# Side-chain replacements in a nanobody against an antirepressor protein

The target is an antirepressor protein C-terminal domain-containing protein from a termite gut metagenome.

Target sequence, possibly a single domain: METGITLQQMDALKCAIGYRPYRVENGIHVSTRNWCGYRQEMPFWEDLVVKGYATKRLHRLFNETVYSLSESGIKYLENVLSVKIKIS

Starting nanobody, numbered sequentially along the chain: DVQLVESGGGLVQAGGSLRVSCAASGRTFSTYYIGWFRQAPGKEREFVAAIIWDIGRAYYADSVKGRFTISRDSAKNTVYLQMNSLKPEDTAVYYCAAGRSADIDYLVKPNKQDYWGQGTQVTVSS

A model of the two together, with the target as the first chain:
Amino acid sequence: METGITLQQMDALKCAIGYRPYRVENGIHVSTRNWCGYRQEMPFWEDLVVKGYATKRLHRLFNETVYSLSESGIKYLENVLSVKIKIS
Amino acid sequence: DVQLVESGGGLVQAGGSLRVSCAASGRTFSTYYIGWFRQAPGKEREFVAAIIWDIGRAYYADSVKGRFTISRDSAKNTVYLQMNSLKPEDTAVYYCAAGRSADIDYLVKPNKQDYWGQGTQVTVSS
Repeated sequence: METGITLQQMDALKCAIGYRPYRVENGIHVSTRNWCGYRQEMPFWEDLVVKGYATKRLHRLFNETVYSLSESGIKYLENVLSVKIKIS
Repeated sequence: DVQLVESGGGLVQAGGSLRVSCAASGRTFSTYYIGWFRQAPGKEREFVAAIIWDIGRAYYADSVKGRFTISRDSAKNTVYLQMNSLKPEDTAVYYCAAGRSADIDYLVKPNKQDYWGQGTQVTVSS
């Protein structure tokens, strides 16, 4: 499986967990969410799903495709950013 | 440590409009969204709308979509719910709520909210 991802995909992973560099303390970023929702499927997120870095589901109440980082996606982001990520 | 105060409720004719406000104070940096719920007599508290701080995104229950608009004034730590084309079925006590988790499933669940206001009555007459 190709492990490279685009800048758009990297930004999407960061956005889904609300990543802010200034919130990193002692090497740890505490994130209060792990999702991004769209009114339609998004090709750049679908590619992340195929690569195993994300999961998706339909949120029926909001009628959106909701993407979340998988455990592998979180590990990938931790490695690239040299931080630990806790989803709280 | 977070206080939410609703205002702006009242009596309005069907088809009319009303705006309710939720003023937040205290340790507001520990919350990640403000939402509105409502409770009609004899019914369970139900989700109406929410706005998430960091992405500025608004979500609505199907029953109010297209008629209600949630907005914020971050300078005043205040969230507004503009209610247009009101129906008698919209009659309820409207509560604002806030949470320390922006999990998308938590937004709609009354038992997952960390802070509540005391409510403001909205009555829509036929």

All structures and outcomes are computed rather than measured, and may not reflect real binding.

Variant 1. For I55→E + D103→M + D105→T, predicted affinity falls sharply relative to the starting design, the first reference. No reliable binding pose emerges. In the reference, binder I55 and D103 only graze the target, whereas D105 forms a salt bridge with target R57 and a hydrogen bond with target H59. Threonine cannot supply that charge, a plausible but unisolated cause.

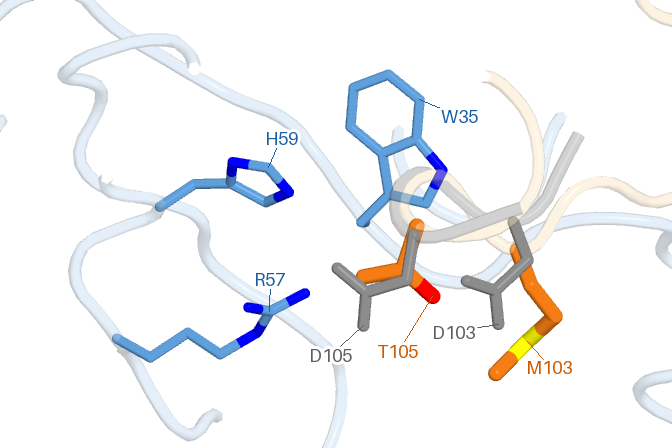
D103→M and D105→T overlaid on the reference pose near target W35, R57 and H59, with old side chains gray, new ones orange and target residues blue. Here and below, any dashes link polar atoms that lie close in one sampled model; a bond that most other predictions lack is treated as absent in the text.

Variant 2. T31→Y + A102→I, against the reference: predicted binding is better. In CDR1, binder T31 has no stable contact, while Y31 lies against target R23 and T32 and hydrogen-bonds through backbone to T32. In CDR3, I102 keeps alanine's backbone pairing with target T32, exchanges contacts with R33 and W35 for backbone pairing with N34, and reaches S88. Binder R100 and S101 also gain contacts with target T32 and W35, respectively. The larger side chains may jointly seat the loops better, and this variant becomes the reference.

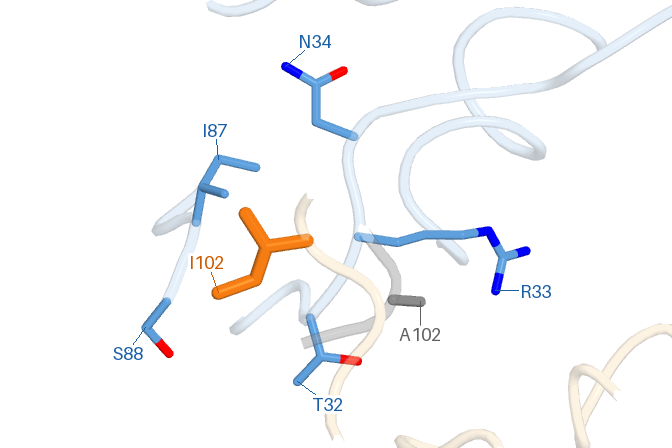
A102→I near target T32, N34 and S88, with the earlier binder overlaid on the new pose.

Variant 3. Consider Y59→V + V108→I. Expected affinity is greatly lowered, and the complex cannot be placed with confidence. Binder Y59, in CDR2, rests against target W35, F62 and E64 and hydrogen-bonds to E64, while V108 touches target L61 and F62. Valine lacks tyrosine's ring and hydroxyl, making Y59→V the likelier cause.

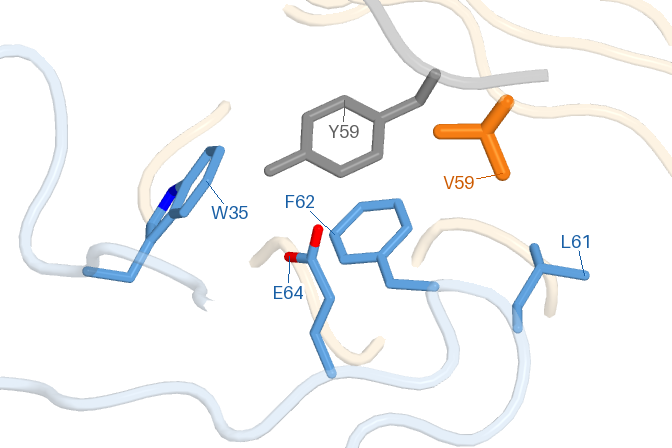
Y59→V beside target W35, F62 and E64.

Variant 4. With Y31→D + Y59→K + D105→W, predicted affinity drops steeply, leaving no dependable pose. The replacements remove the binder's rings against target R23 and W35, along with its D105 charge facing target R57. Lysine could in principle pair with target E64, but any such benefit is insufficient here.

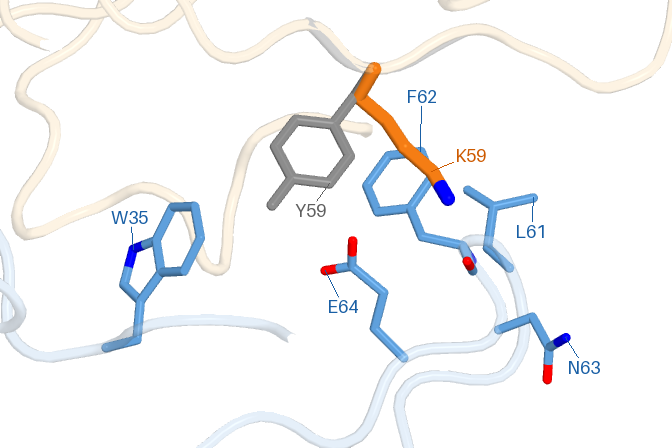
Y59→K overlaid on the reference pose near target W35, F62 and E64.

Variant 5. R57→L + Y59→L + S101→F, against the reference: predicted binding is far worse, with no settled pose. Leucines can reproduce neither binder R57's salt bridge nor Y59's hydrogen bond to target E64. Phenylalanine also adds bulk where binder S101 sits close against target W35. Their contributions cannot be separated.

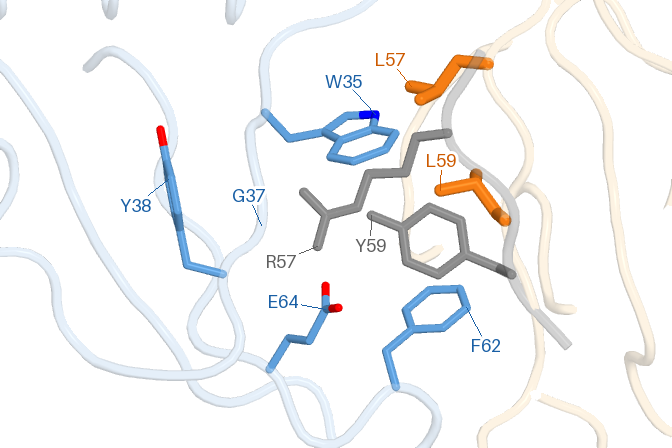
Y59→L and R57→L near target W35, G37 and E64.

Variant 6. Consider D103→I alone. Computed affinity is greatly lowered, and no credible pose is found. In the current reference, binder D103 forms a salt bridge with target R57, which isoleucine cannot make. This particular design may depend on that pairing to position CDR3.

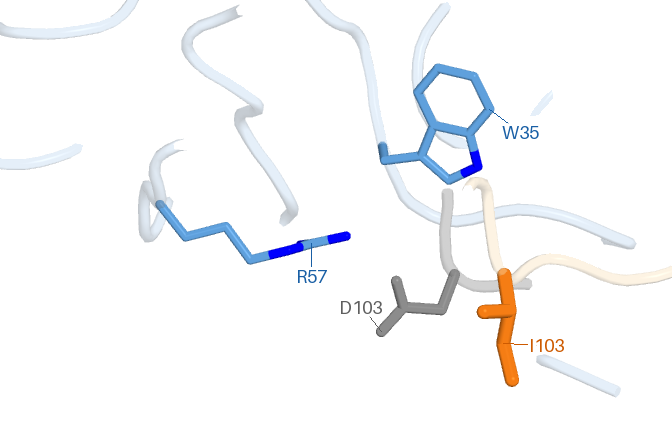
D103→I beside target W35 and R57.

Variant 7. For I52→G + S101→E + L107→A, predicted affinity falls sharply and the pose is uncertain. All three binder positions border target W35: I52 and S101 press against it, and L107 brushes it and F62. Stripping hydrophobic side chains while introducing a charge probably suits this aromatic surface poorly.

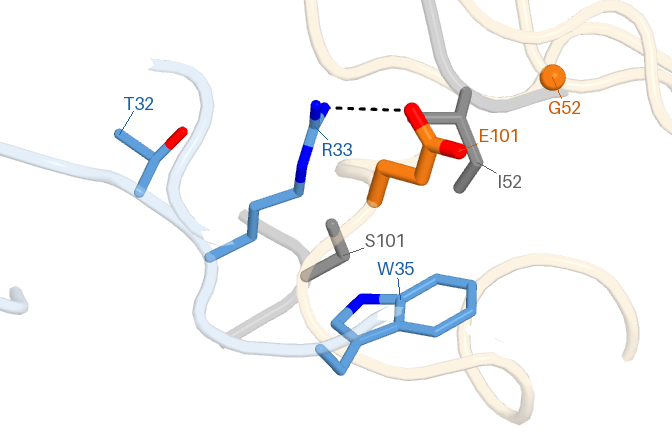
S101→E and I52→G near target T32, R33 and W35.

Variant 8. R57→K, against the reference: predicted binding is better. Binder K57 preserves the salt bridge with target E64 and restores a hydrogen bond to the target G37 backbone, which arginine makes in the starting design but not in the current reference. Lysine's compact charged tip may reach both partners more easily. The replacement is carried forward.

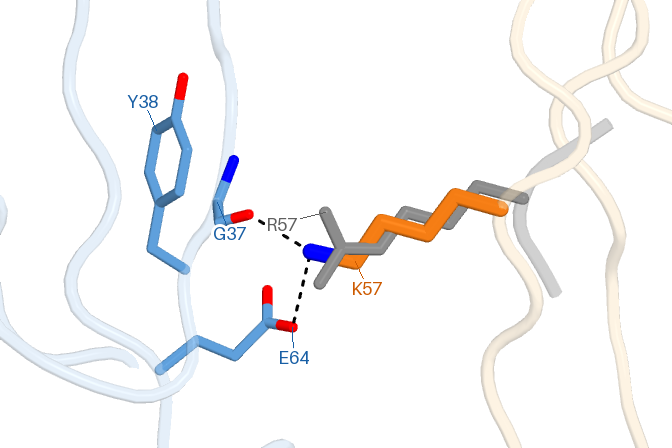
R57→K beside target G37, Y38 and E64.

Variant 9. Consider D103→N + I104→N + D105→G. Expected affinity is greatly lowered, without a trustworthy pose. The binder gives up the aspartates paired with target R57, and polar asparagine replaces the isoleucine nestled among target W35, H59, F62 and V66. Lost charge, poorer hydrophobic contact and glycine's flexibility could each contribute.

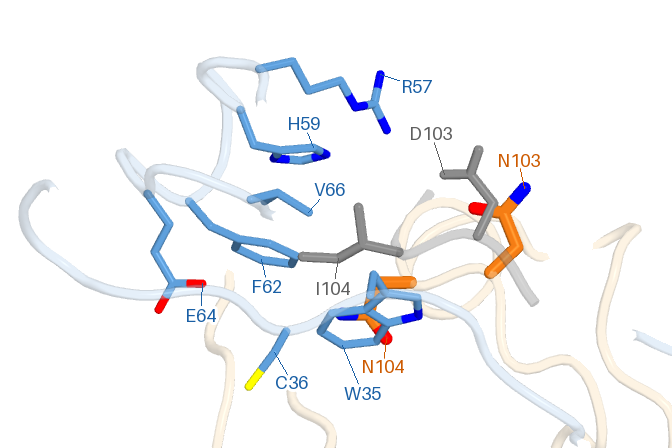
I104→N and D103→N overlaid on the reference pose near target W35, R57, F62 and V66.

Variant 10. For Y33→H + I55→L + V108→T, predicted affinity rises. Binder L55 settles against target R33, which I55 only skims, perhaps because leucine branches farther from the backbone. Binder T108 retains contact with target F62 but not L61, and binder position 33 makes no lasting contact in either form. The new L55 contact is a possible explanation, and all three replacements enter the reference.

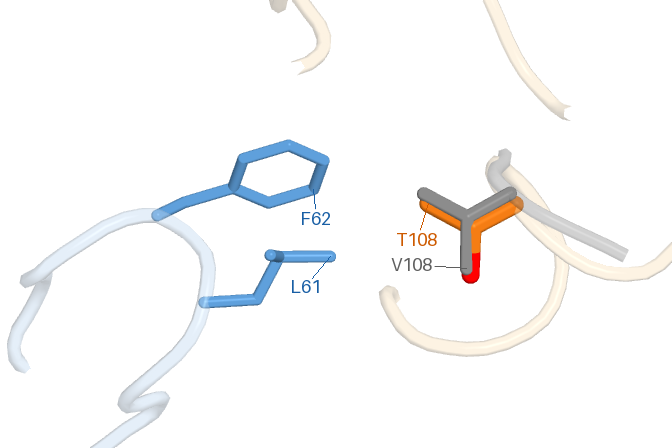
V108→T beside target L61 and F62.

Variant 11. I102→L + I104→L, against the reference: predicted binding is worse. Binder L102 touches target T32 and S88 and keeps the backbone bond to T32, but loses the one to N34. L104 no longer reaches target V66, and binder L107 loses contact with target W35. Because these residues are isomers, shape appears to matter at one or both positions.

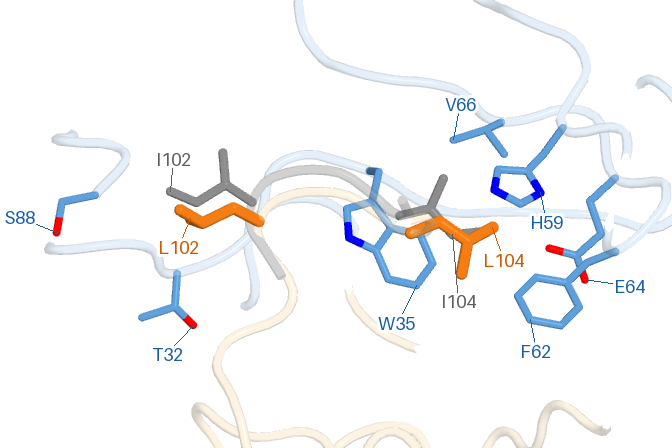
I102→L and I104→L near target T32, W35, V66 and S88.

Variant 12. Consider I102→D. Modelled affinity is greatly lowered. Binder D102 only grazes target T32 through W35, losing isoleucine's backbone bonds to T32 and N34 and its contact with S88. Added contact between binder Y31 and target T32 does not compensate. The backbone pairing seems to need a nonpolar side chain here, despite the nearby positive charge of target R33.

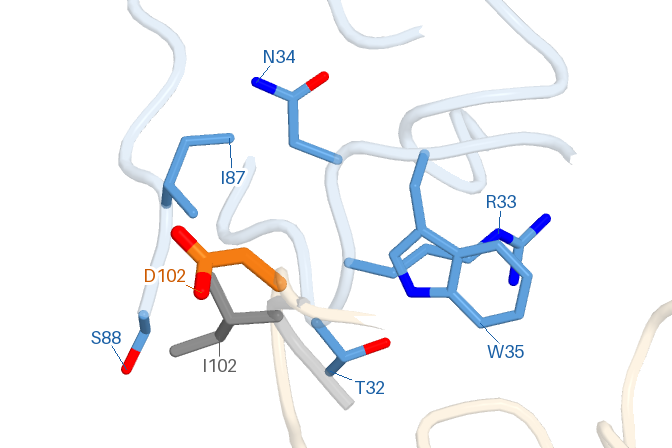
D102 in place of I102, near target T32, R33, N34 and S88.

Variant 13. For F29→I + D103→I + K109→R, predicted affinity rises. Binder I103 gives up the salt bridge with target R57 and just brushes W35, while I102 gains contact with target T32. Binder positions 29 and 109 have no persistent target contact before or after. The contacts do not explain the contrast with variant 6, but the effect of D103→I evidently depends on the surrounding sequence. This variant becomes the reference.

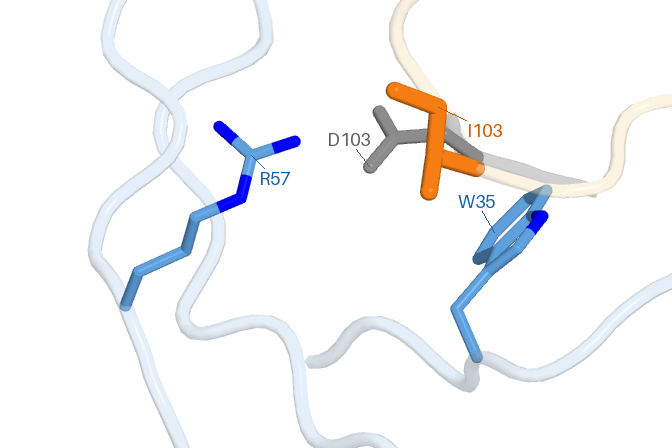
D103→I beside target W35 and R57.

Variant 14. D54→F, against the reference: predicted binding is worse. Binder D54, in CDR2, forms salt bridges with target R20 and R33, whereas phenylalanine simply lies against G18 and R20. Binder I102 also loses its packing against target T32 and I87. This basic patch appears to favor a complementary charge over added hydrophobic surface.

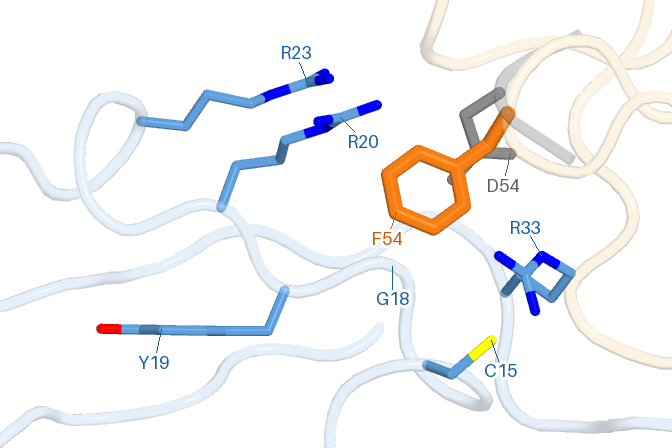
D54→F near target G18, R20 and R33.

Variant 15. Consider S30→Y + K57→H + R100→N. Expected affinity is greatly lowered, and the pose moves. Binder Y30 loses serine's hydrogen bonds to target R23. H57, shorter than lysine and mostly uncharged, loses the bonds to target E64 and G37. N100 only skims target T32, where arginine rests on T32 and S88, and binder I102 leaves target I87. The losses are too widespread to assign to one replacement.

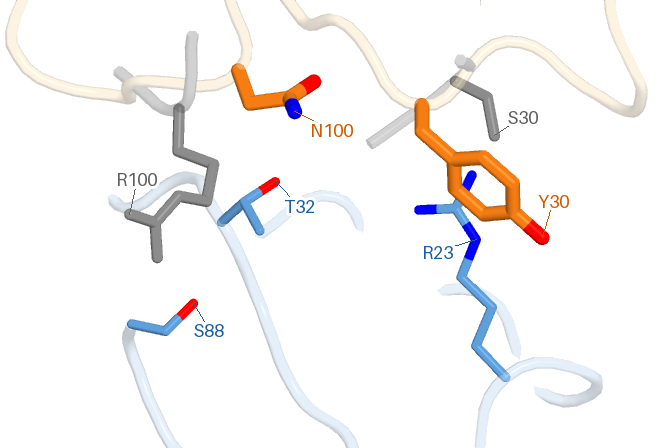
S30→Y and R100→N near target R23, T32 and S88.

Variant 16. For R100→Y + D105→Y, predicted affinity falls sharply, and no reliable pose remains. A rigid ring replaces the flexible binder arginine lying along target T32 and S88. Another replaces binder D105, removing the remaining salt bridge to target R57, a likely contributor.

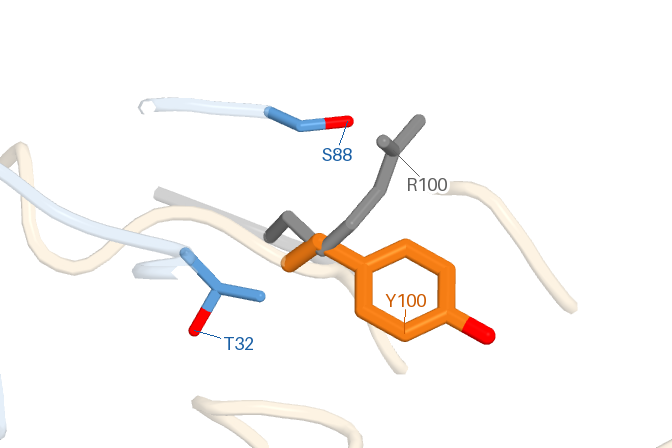
R100→Y overlaid on the reference pose near target T32 and S88.

Variant 17. S30→G + S101→W + L107→Y, against the reference: predicted binding is far worse. Binder G30 keeps only the backbone bond to target R23. W101 makes backbone bonds with target T32 and W35 but loses serine's close fit against W35. Y107 contacts target F62 instead of W35, and binder L55 gains target C15. Weaker packing around target W35 may outweigh the new contacts.

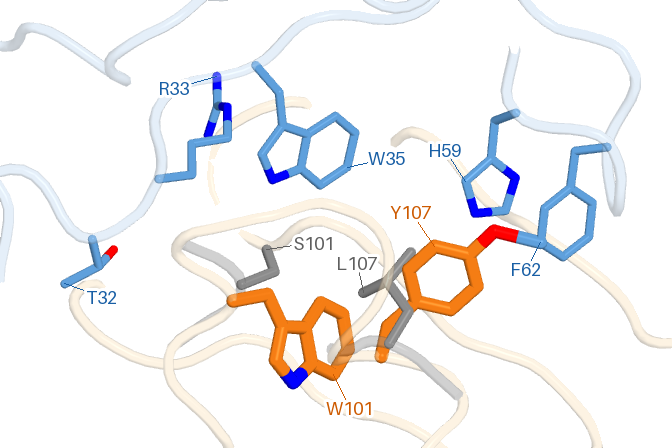
S101→W and L107→Y near target T32, W35 and F62.

The best design overall is variant 13, which also carries the replacements of variants 2, 8 and 10. It has a confidently modelled interface and is predicted to bind far better than the starting nanobody.

Final sequence: DVQLVESGGGLVQAGGSLRVSCAASGRTISYYHIGWFRQAPGKEREFVAAIIWDLGKAYYADSVKGRFTISRDSAKNTVYLQMNSLKPEDTAVYYCAAGRSIIIDYLTRPNKQDYWGQGTQVTVSS

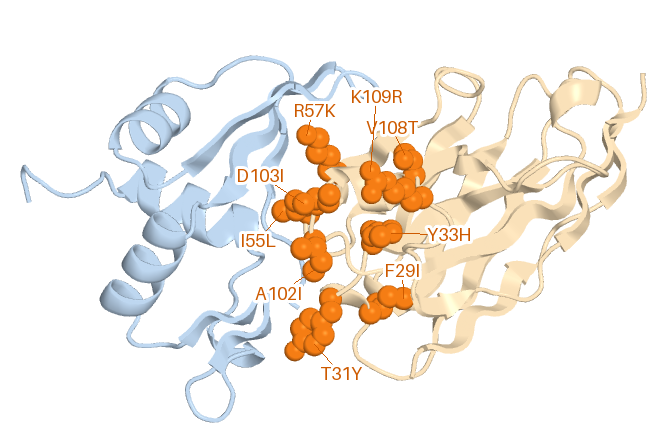
The final complex, with the target pale blue, the binder pale orange and side chains that differ from the start as orange spheres.

The predictions favor a binder that surrounds target W35 and F62 with well-fitted, largely hydrophobic side chains. Binder I52, Y59, I104 and L107 cover W35 alongside a small S101, while framework F47 and T108 join Y59 and I104 on F62. Binder I102 pairs its backbone with target T32 and N34 and packs against I87 and S88, flanked by Y31 and R100 on T32. Isoleucines at binder positions 102 and 104 are preferred to a pair of leucines.

Around this core, the predictions favor complementary polar groups: binder D54 for target R20 and R33, K57 for target E64 and the G37 backbone, the Y59 hydroxyl for target E64, D105 for target R57, and S30 for target R23. Binder L55 adds packing on target R33, and position 103 can give up its charge only in some sequence contexts.

The clearest replacements to avoid are aspartate at binder position 102 and phenylalanine at 54, each tested alone. Replacing binder Y59, S101 or D105 consistently accompanies much weaker predicted binding, although only combined replacements support that caution.